Biochemist: Which surface does this 68-residue minibinder cover on its target, a DUF3368 domain-containing protein from a Candidatus Woesearchaeota archaeon?

The target is MIVNASPLIIFGKLNRIDILKNLYKKIEITNEVYREVVLKGVEQNLRDALVVKEHIDDKNINIFTLAPKFFDTASRIQLIYNIDIGEAETIALALQLNKKEIIIDEIAAREAAKAFGIKTIGSLRVLLIAYREGLIDKEEINNFINEMENSKYRFSTKVLLEFWDLLGKIKKK

The starting binder is SESSLLSDDGDGDDDDSGFLPPRLRRQLRRAARDLSAARDNGDDVDPIQERIPAILDAMLPAVLRARQ

Computed backbone of the complex, before any changes:
């Protein structure tokens, strides 16, 4: 499963990269995602960056280099769909590795992936799936959301209301 | 919107790229599918890989018009 920067940060802040491993087995990221999340985050002493770095060191997350043709494809995707180069490279890596699905949060990047027949899953959707599969409980989810609000990093009220509504409808298996 | 955080992409008939020529959008999806099939079959991927950048370049006039 190829994972973009935003989902990697979210599960790093939760300290639950193990959820991605349990659901998807193999986690792949681009060098650009590695630079953005880990190298920049460690330089800024971000705790989620250190968590992600540990999982890379433990081989739970694998870093892939785009072949030259796929760098060129990513640059065109960036231009055509007006998305960040990191998002475009994540989509290009899906083409390179023959992946049918990626974890990515940005709407414009979702639209770009769909153009290639690549399915997308958002980070909070993955968290709902994890709850259904018994990998996380409501108490831990609630604590995470409260931590995000107290740290001035927060989801919009609209997203949280939809998330809580969906969470309340799930029958945990 | 931030609702993409909750998205689960079922099957995407997608109208948000409506400014892109429909023929080029279909060609792009077909090229991606052909690339996937060629890898699964162990076929030569090089001819298919060249089609994707060419299709994206052909979309550029429509993108430039949409941004004006």
């Amino acid at each position: 499963m190829i994972v973009n920067a935003s989902p990697l940060i979210i599960f790093g802040k939760l300290n639950r990269i193990d959820i991605l491993k349990n659901l998807y087995k193999k986690i792949e990221i681009t060098n650009e995602v590695y630079r953005e999340v880990v190298l920049k985050g460690v330089e800024q002493n971000l705790r989620d960056a250190l968590v992600v770095k540990e999982h890379i060191d433990d081989k739970n997350i694998n870093i892939f280099t785009l072949a030259p043709k796929f760098f060129d494809t990513a640059s065109r995707i960036q231009l055509i769909y007006n998305i960040d180069i990191g998002e475009a490279e994540t989509i290009a890596l899906a083409l390179q590795l023959n992946k049918k699905e990626i974890i990515i949060d940005e709407i414009a990047a979702r639209e770009a992936a769909k153009a290639f027949g690549i399915k997308t899953i958002g980070s909070l959707r993955v968290l709902l799936i994890a709850y259904r599969e018994g990998l996380i409980d409501k108490e831990e989810i609630n604590n995470f959301i409260n931590e995000m609000e107290n740290s001035k990093y927060r989801f919009s009220t609209k997203v949280l209301l939809e998330f809580w509504d969906l969470l309340g409808k799930i029958k945990k298996k | 919107s931030e609702s993409s955080l909750l998205s689960d992409d079922g099957d995407g008939d997608d109208d948000d790229s409506g400014f892109l020529p429909p023929r080029l959008r279909r060609q792009l999806r077909r090229a991606a599918r052909d690339l996937s099939a060629a890898r699964d079959n162990g076929d030569d991927v090089d001819p298919i890989q060249e089609r994707i950048p060419a299709i994206l370049d052909a979309m550029l006039p429509a993108v430039l018009r949409a941004r004006q």

Structural biologist: Its two helices cover a hydrophobic patch around target I80 and F116, bordered by K69, R76 and N98. Its N-terminal loop runs along target T120 to R125. These structures are modeled, so every effect on binding is a prediction rather than a measurement.

Biochemist: What does S36->N do in the binder's first helix?

Structural biologist: Predicted binding is unchanged. Serine hydrogen-bonds to target N98 and K100, whereas asparagine rests against K100 and bonds to the G117 backbone, apparently an even trade. Serine stays.

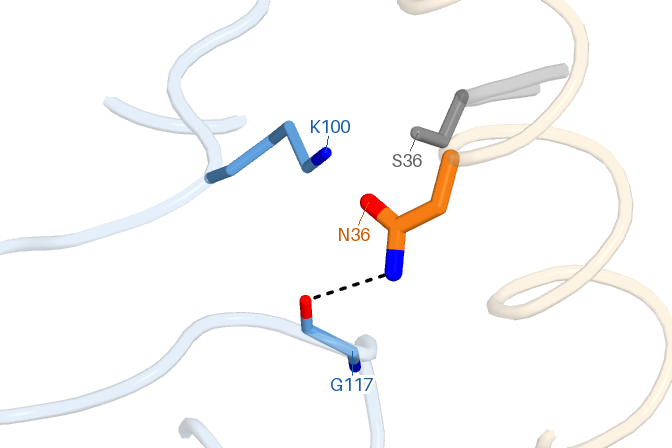
S36->N near target K100 and G117, with the old binder overlaid on the new pose, the old side chain gray, the new orange and target residues blue. In every panel, a dashed line is a polar contact in that particular model; the text counts only contacts that most of the models share.

Biochemist: And D57->N, in the second helix?

Structural biologist: That mutant ranks far worse. Aspartate forms a salt bridge with target R76, and with neutral asparagine the binder cannot be placed reliably. Losing the charge is a plausible cause.

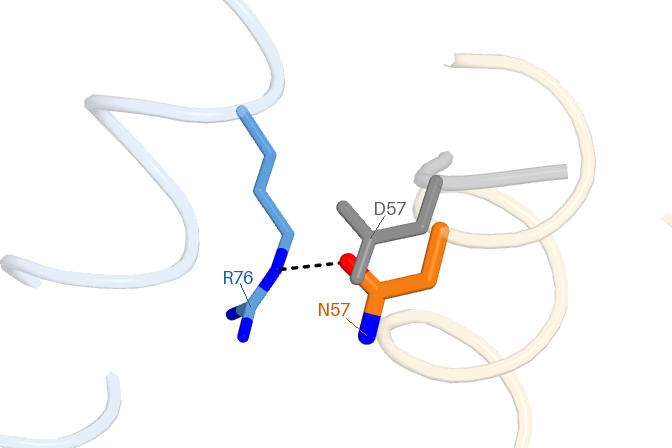
D57->N beside target R76.

Biochemist: What about L56->E next door?

Structural biologist: Predicted binding is sharply reduced. Leucine nestles among target R76, I80 and F116, while the mutant has no dependable binding arrangement. Burying a carboxylate in that largely greasy site is probably costly.

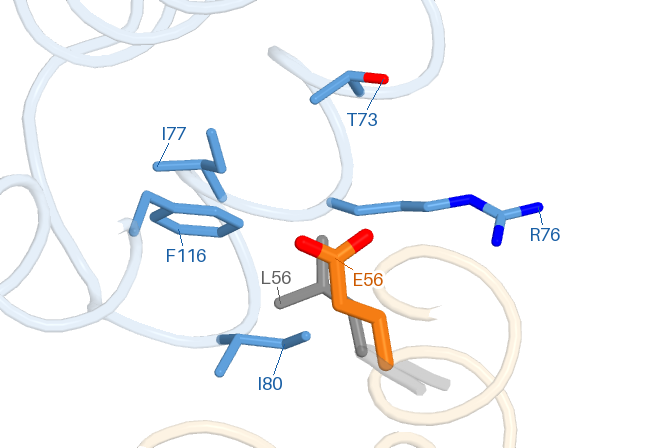
L56->E among target T73, R76, I77, I80 and F116.

Biochemist: How does G12->S/Q49->L fare?

Structural biologist: It ranks better and becomes the best design so far. In the loop, glycine has no stable partner, and serine only grazes target K114 and K119. In the second helix, glutamine touches target F70, while leucine lies against both K69 and F70. A nonpolar side chain may suit that ring and lysine's hydrocarbon stem, though this pair alone cannot assign the credit.

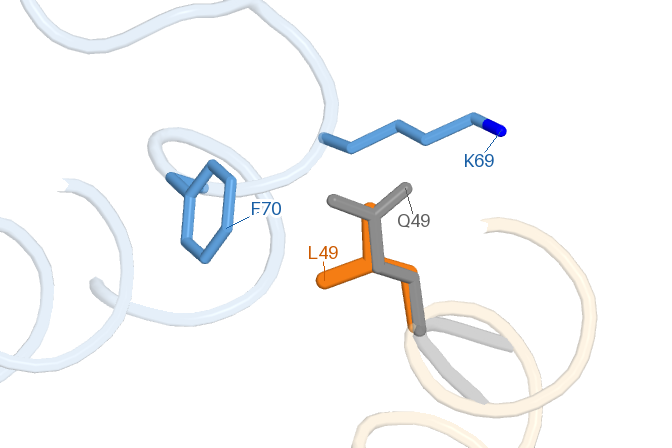
Q49->L with target K69 and F70.

Biochemist: Suppose we add L35->V/S36->T in the first helix?

Structural biologist: That is expected to hurt badly, so neither is kept. Valine loses leucine's faint contact with target F70 and L95, and threonine keeps serine's hydrogen bond to N98 but loses the one to K100. Both newcomers are beta-branched, which helices tend to disfavor, but either or both could be responsible.

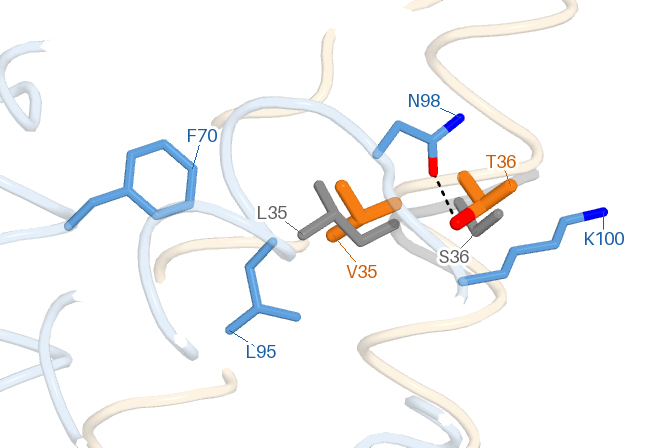
L35->V/S36->T near target F70, L95, N98 and K100.

Biochemist: What happens with P53->L in the second helix?

Structural biologist: Predicted binding is improved, and this mutation is carried forward. Proline touches only target R76, while leucine spans D72, T73 and R76. Binder E50 also gains a salt bridge to target K69. Longer reach may help, as may removing a proline from a helix.

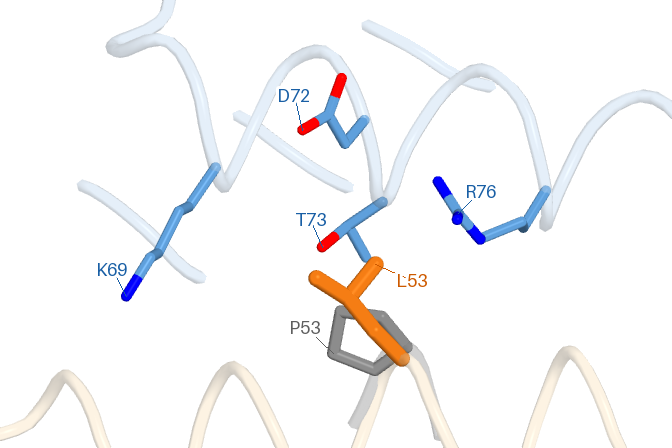
P53->L alongside target K69, D72, T73 and R76.

Biochemist: And L5->Y in the loop?

Structural biologist: It ranks about the same, so leucine stays. Tyrosine retains the contacts with target D105, L124 and F155 and the backbone hydrogen bonds to S123 through R125. It also reaches target I10 and V159, without evident benefit.

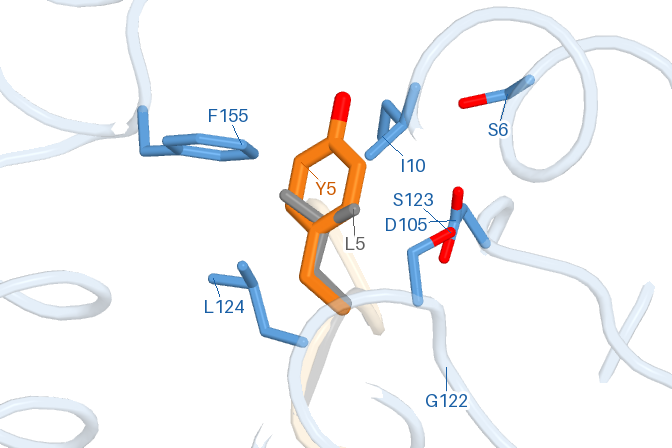
L5->Y among target S6, I10, D105, G122, S123, L124 and F155.

Biochemist: Does E2->N matter?

Structural biologist: Predicted binding is unchanged, and it is not adopted. In the best design so far, this end of the loop makes no lasting target contact with either side chain.

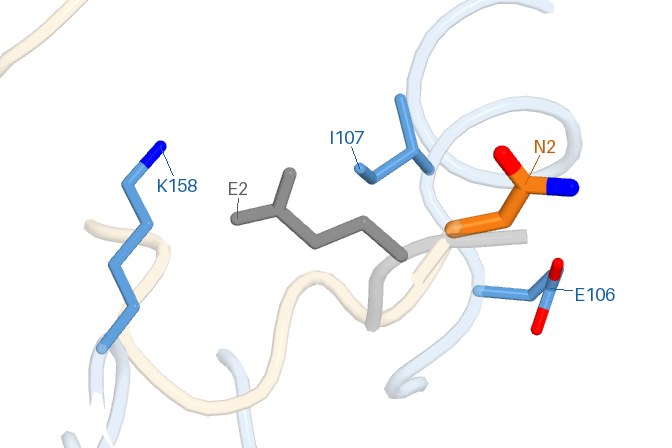
E2->N with target E106, I107 and K158.

Biochemist: What about D11->E, further along the loop?

Structural biologist: The ranking holds level, so aspartate remains. Neither acid engages the target consistently, which probably leaves the extra length little to do.

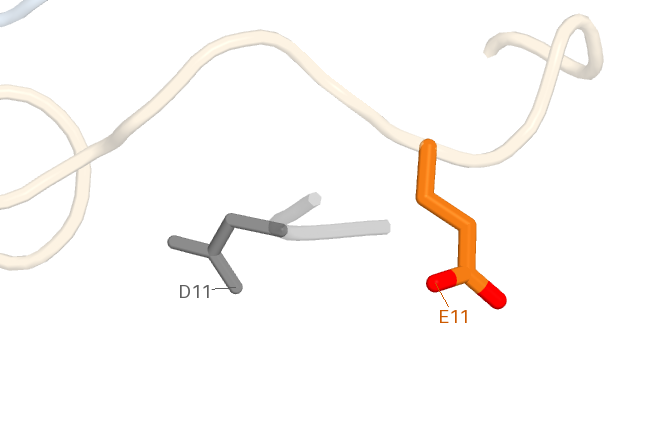
D11->E, with the old binder overlaid on the new pose and no target residue near enough to draw.

Biochemist: How about L28->W in the first helix?

Structural biologist: It ranks far worse. Leucine sits against target F116, but with tryptophan no convincing pose emerges. The bulky indole presumably does not fit there.

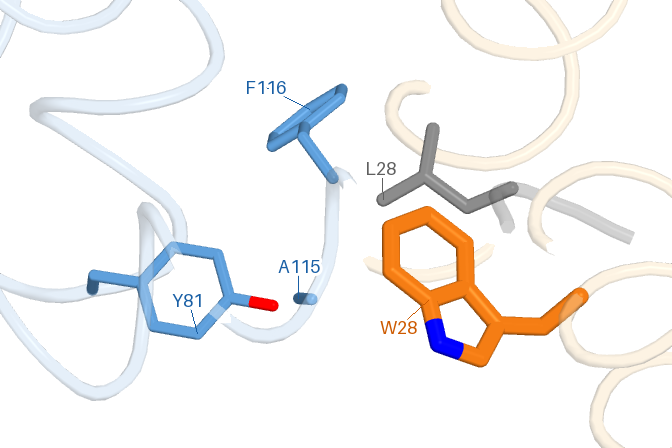
L28->W beside target Y81, A115 and F116.

Biochemist: And D16->S/D57->E together?

Structural biologist: Predicted binding is greatly reduced. In the loop, serine settles against target E111, which aspartate only brushes. Glutamate at 57 keeps the salt bridge to target R76 and adds contact with I80. However, binder L20 loses target I80 and Y81, and binder L28 loses target F116. Those losses may explain the drop, though this pair does not separate the two mutations.

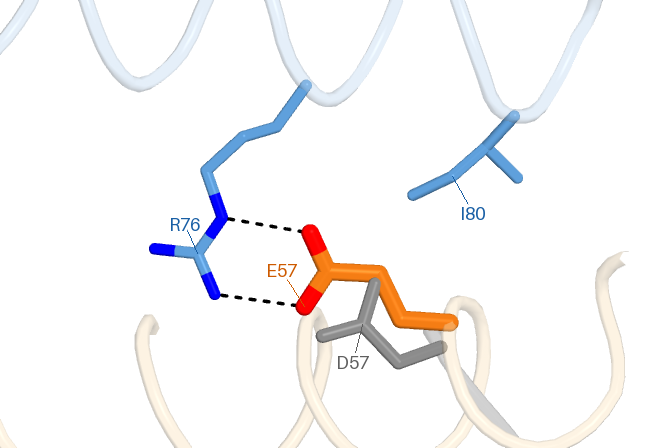
D57->E near target R76 and I80, with the old binder overlaid on the new pose.

Biochemist: What does R39->Q do in the first helix?

Structural biologist: It is expected to help, and joins the best design so far. Arginine hydrogen-bonds to the backbone of target Q96, while glutamine bonds to the backbones of both L95 and Q96 and still touches N98. The shorter, neutral amide may fit this edge more comfortably.

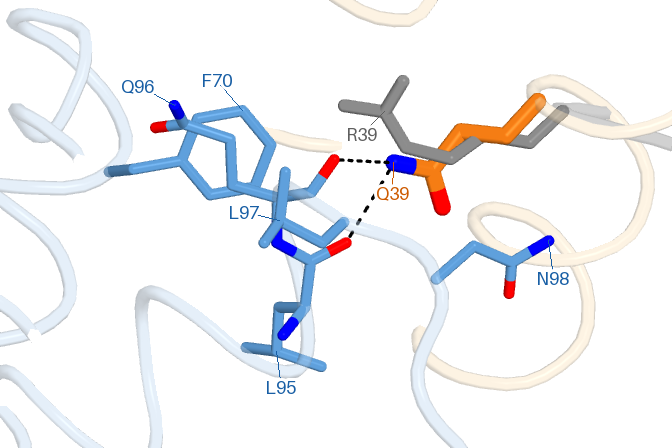
R39->Q with target F70, L95, Q96, L97 and N98.

Biochemist: How does L5->Y behave on that background?

Structural biologist: Predicted binding is unchanged, and leucine is retained. Here leucine's only steady partner is target D105. Tyrosine adds I10, L124, F155, V159 and backbone bonds to S123 through R125, but binder D9 loses its salt bridge with target R110, possibly offsetting the gain.

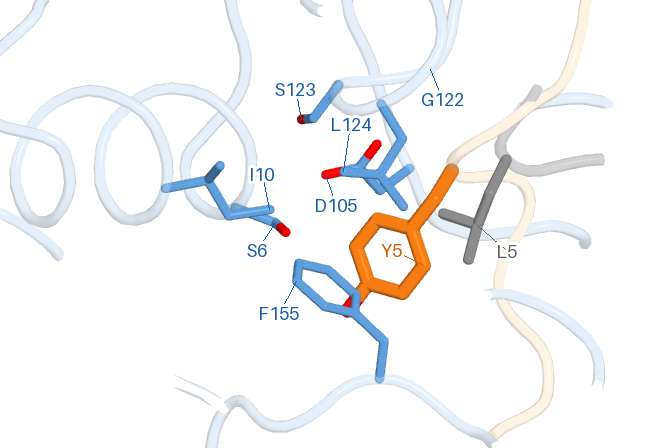
L5->Y surrounded by target S6, I10, D105, G122, S123, L124 and F155.

Biochemist: What about the reversion S12->G?

Structural biologist: It ranks about the same, and serine stays. Only a glancing contact with target K114 disappears. That suggests Q49->L supplies the benefit in the earlier pair.

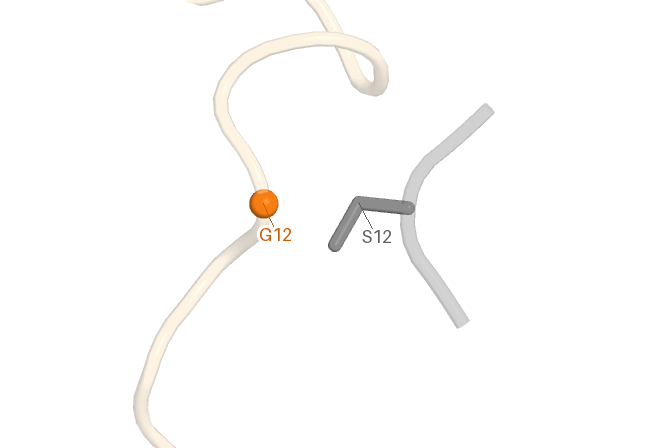
S12->G, with the old binder overlaid on the new pose and no target residue close enough to show.

Biochemist: And D57->E alone?

Structural biologist: It ranks far worse. The salt bridge to target R76 survives and glutamate touches I80, but binder L20 again loses target I80 and Y81. So the damage does not require D16->S. Given the asparagine result, I infer that this position needs both aspartate's charge and its short reach.

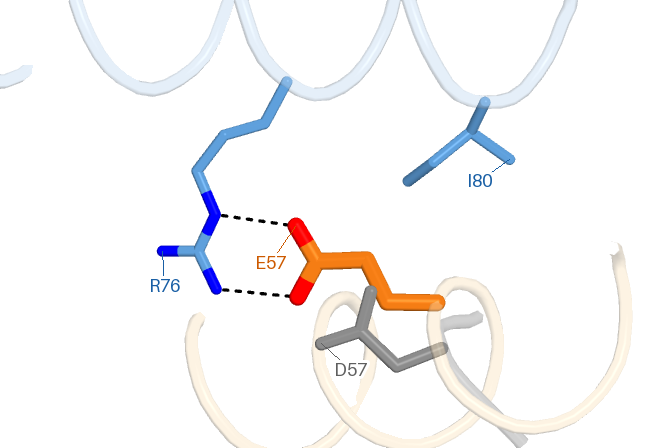
D57->E beside target R76 and I80, with the old binder superimposed on the new pose.

Biochemist: What comes of combining L5->Y/S12->G?

Structural biologist: Predicted binding stays level, so neither is kept. Tyrosine extends beyond target D105 to I10, L124 and F155, with backbone bonds to S123 through R125, while either residue at 12 merely skims target K114. The contacts do not explain why the extra packing brings nothing.

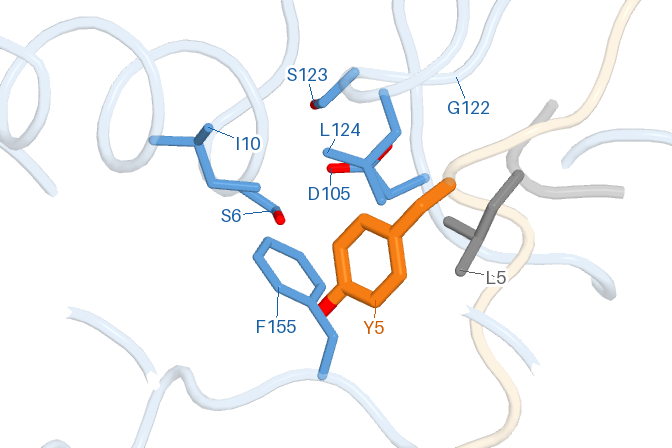
L5->Y near target S6, I10, D105, G122, S123, L124 and F155.

Biochemist: How does L53->E compare in the second helix?

Structural biologist: It ranks about the same, leaving leucine in place. Leucine lies across target D72, T73 and R76. Glutamate hydrogen-bonds to T73 and forms a salt bridge with R76, but sits near the like charge of D72. The tie suggests that leucine's advantage over proline comes from reach or helix geometry more than hydrophobicity.

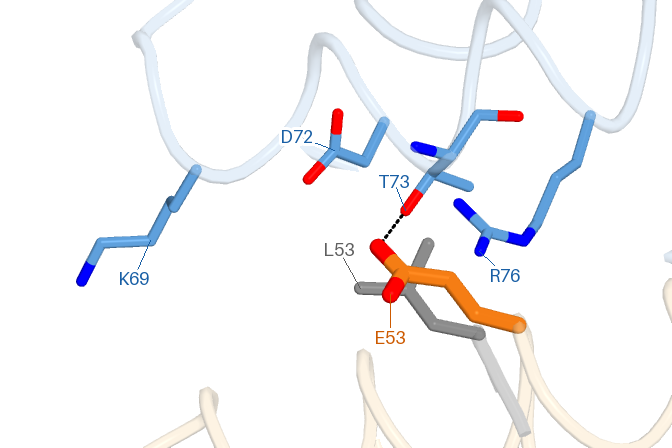
L53->E alongside target K69, D72, T73 and R76.

Biochemist: And L6->R in the loop?

Structural biologist: Predicted binding is unchanged, and leucine stays. Its packing against target L124, E162 and F163 gives way to a salt bridge with E162 and a backbone bond to G122. Neighboring loop contacts shift too, apparently balancing out.

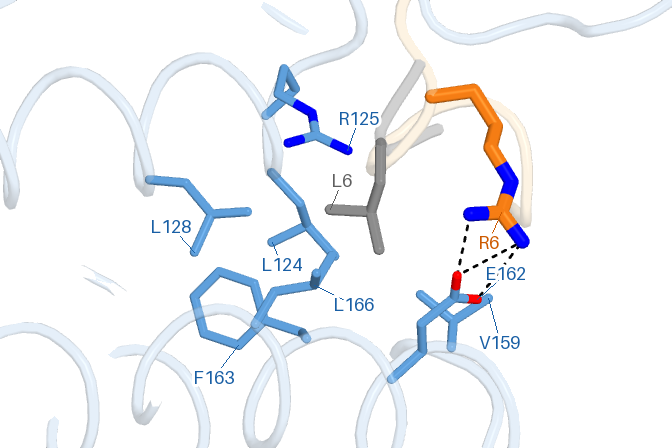
L6->R among target L124, R125, L128, V159, E162, F163 and L166.

Biochemist: Which design comes out best overall?

Structural biologist: The one carrying G12->S/R39->Q/Q49->L/P53->L, which ranks far better than the start and has a confidently predicted interface.

Its sequence is SESSLLSDDGDSDDDDSGFLPPRLRRQLRRAARDLSAAQDNGDDVDPILERILAILDAMLPAVLRARQ

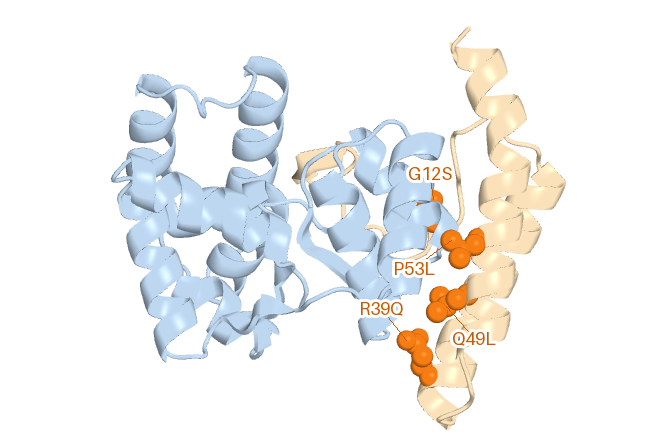
The whole final complex, with the target pale blue, the binder pale orange and side chains that differ from the start as orange spheres.

Biochemist: So what does this target want from a binder?

Structural biologist: The predictions favor two closely fitted helices, with binder L28 and L56 against target F116 and a short acid, binder D57, paired with target R76. Around that core they favor leucine at 49 against target K69 and F70, leucine or glutamate rather than proline at 53, and glutamine at 39 for the backbone of target L95 and Q96. Serine or asparagine serves at binder position 36.

They disfavor tryptophan at binder position 28, an acid at 56, neutralizing or lengthening the aspartate at 57, and the beta-branched pair at 35 and 36. The loop tolerates several substitutions, but extra contacts there bring no clear predicted gain, so side-chain size and chemistry along the helices deserve the most care.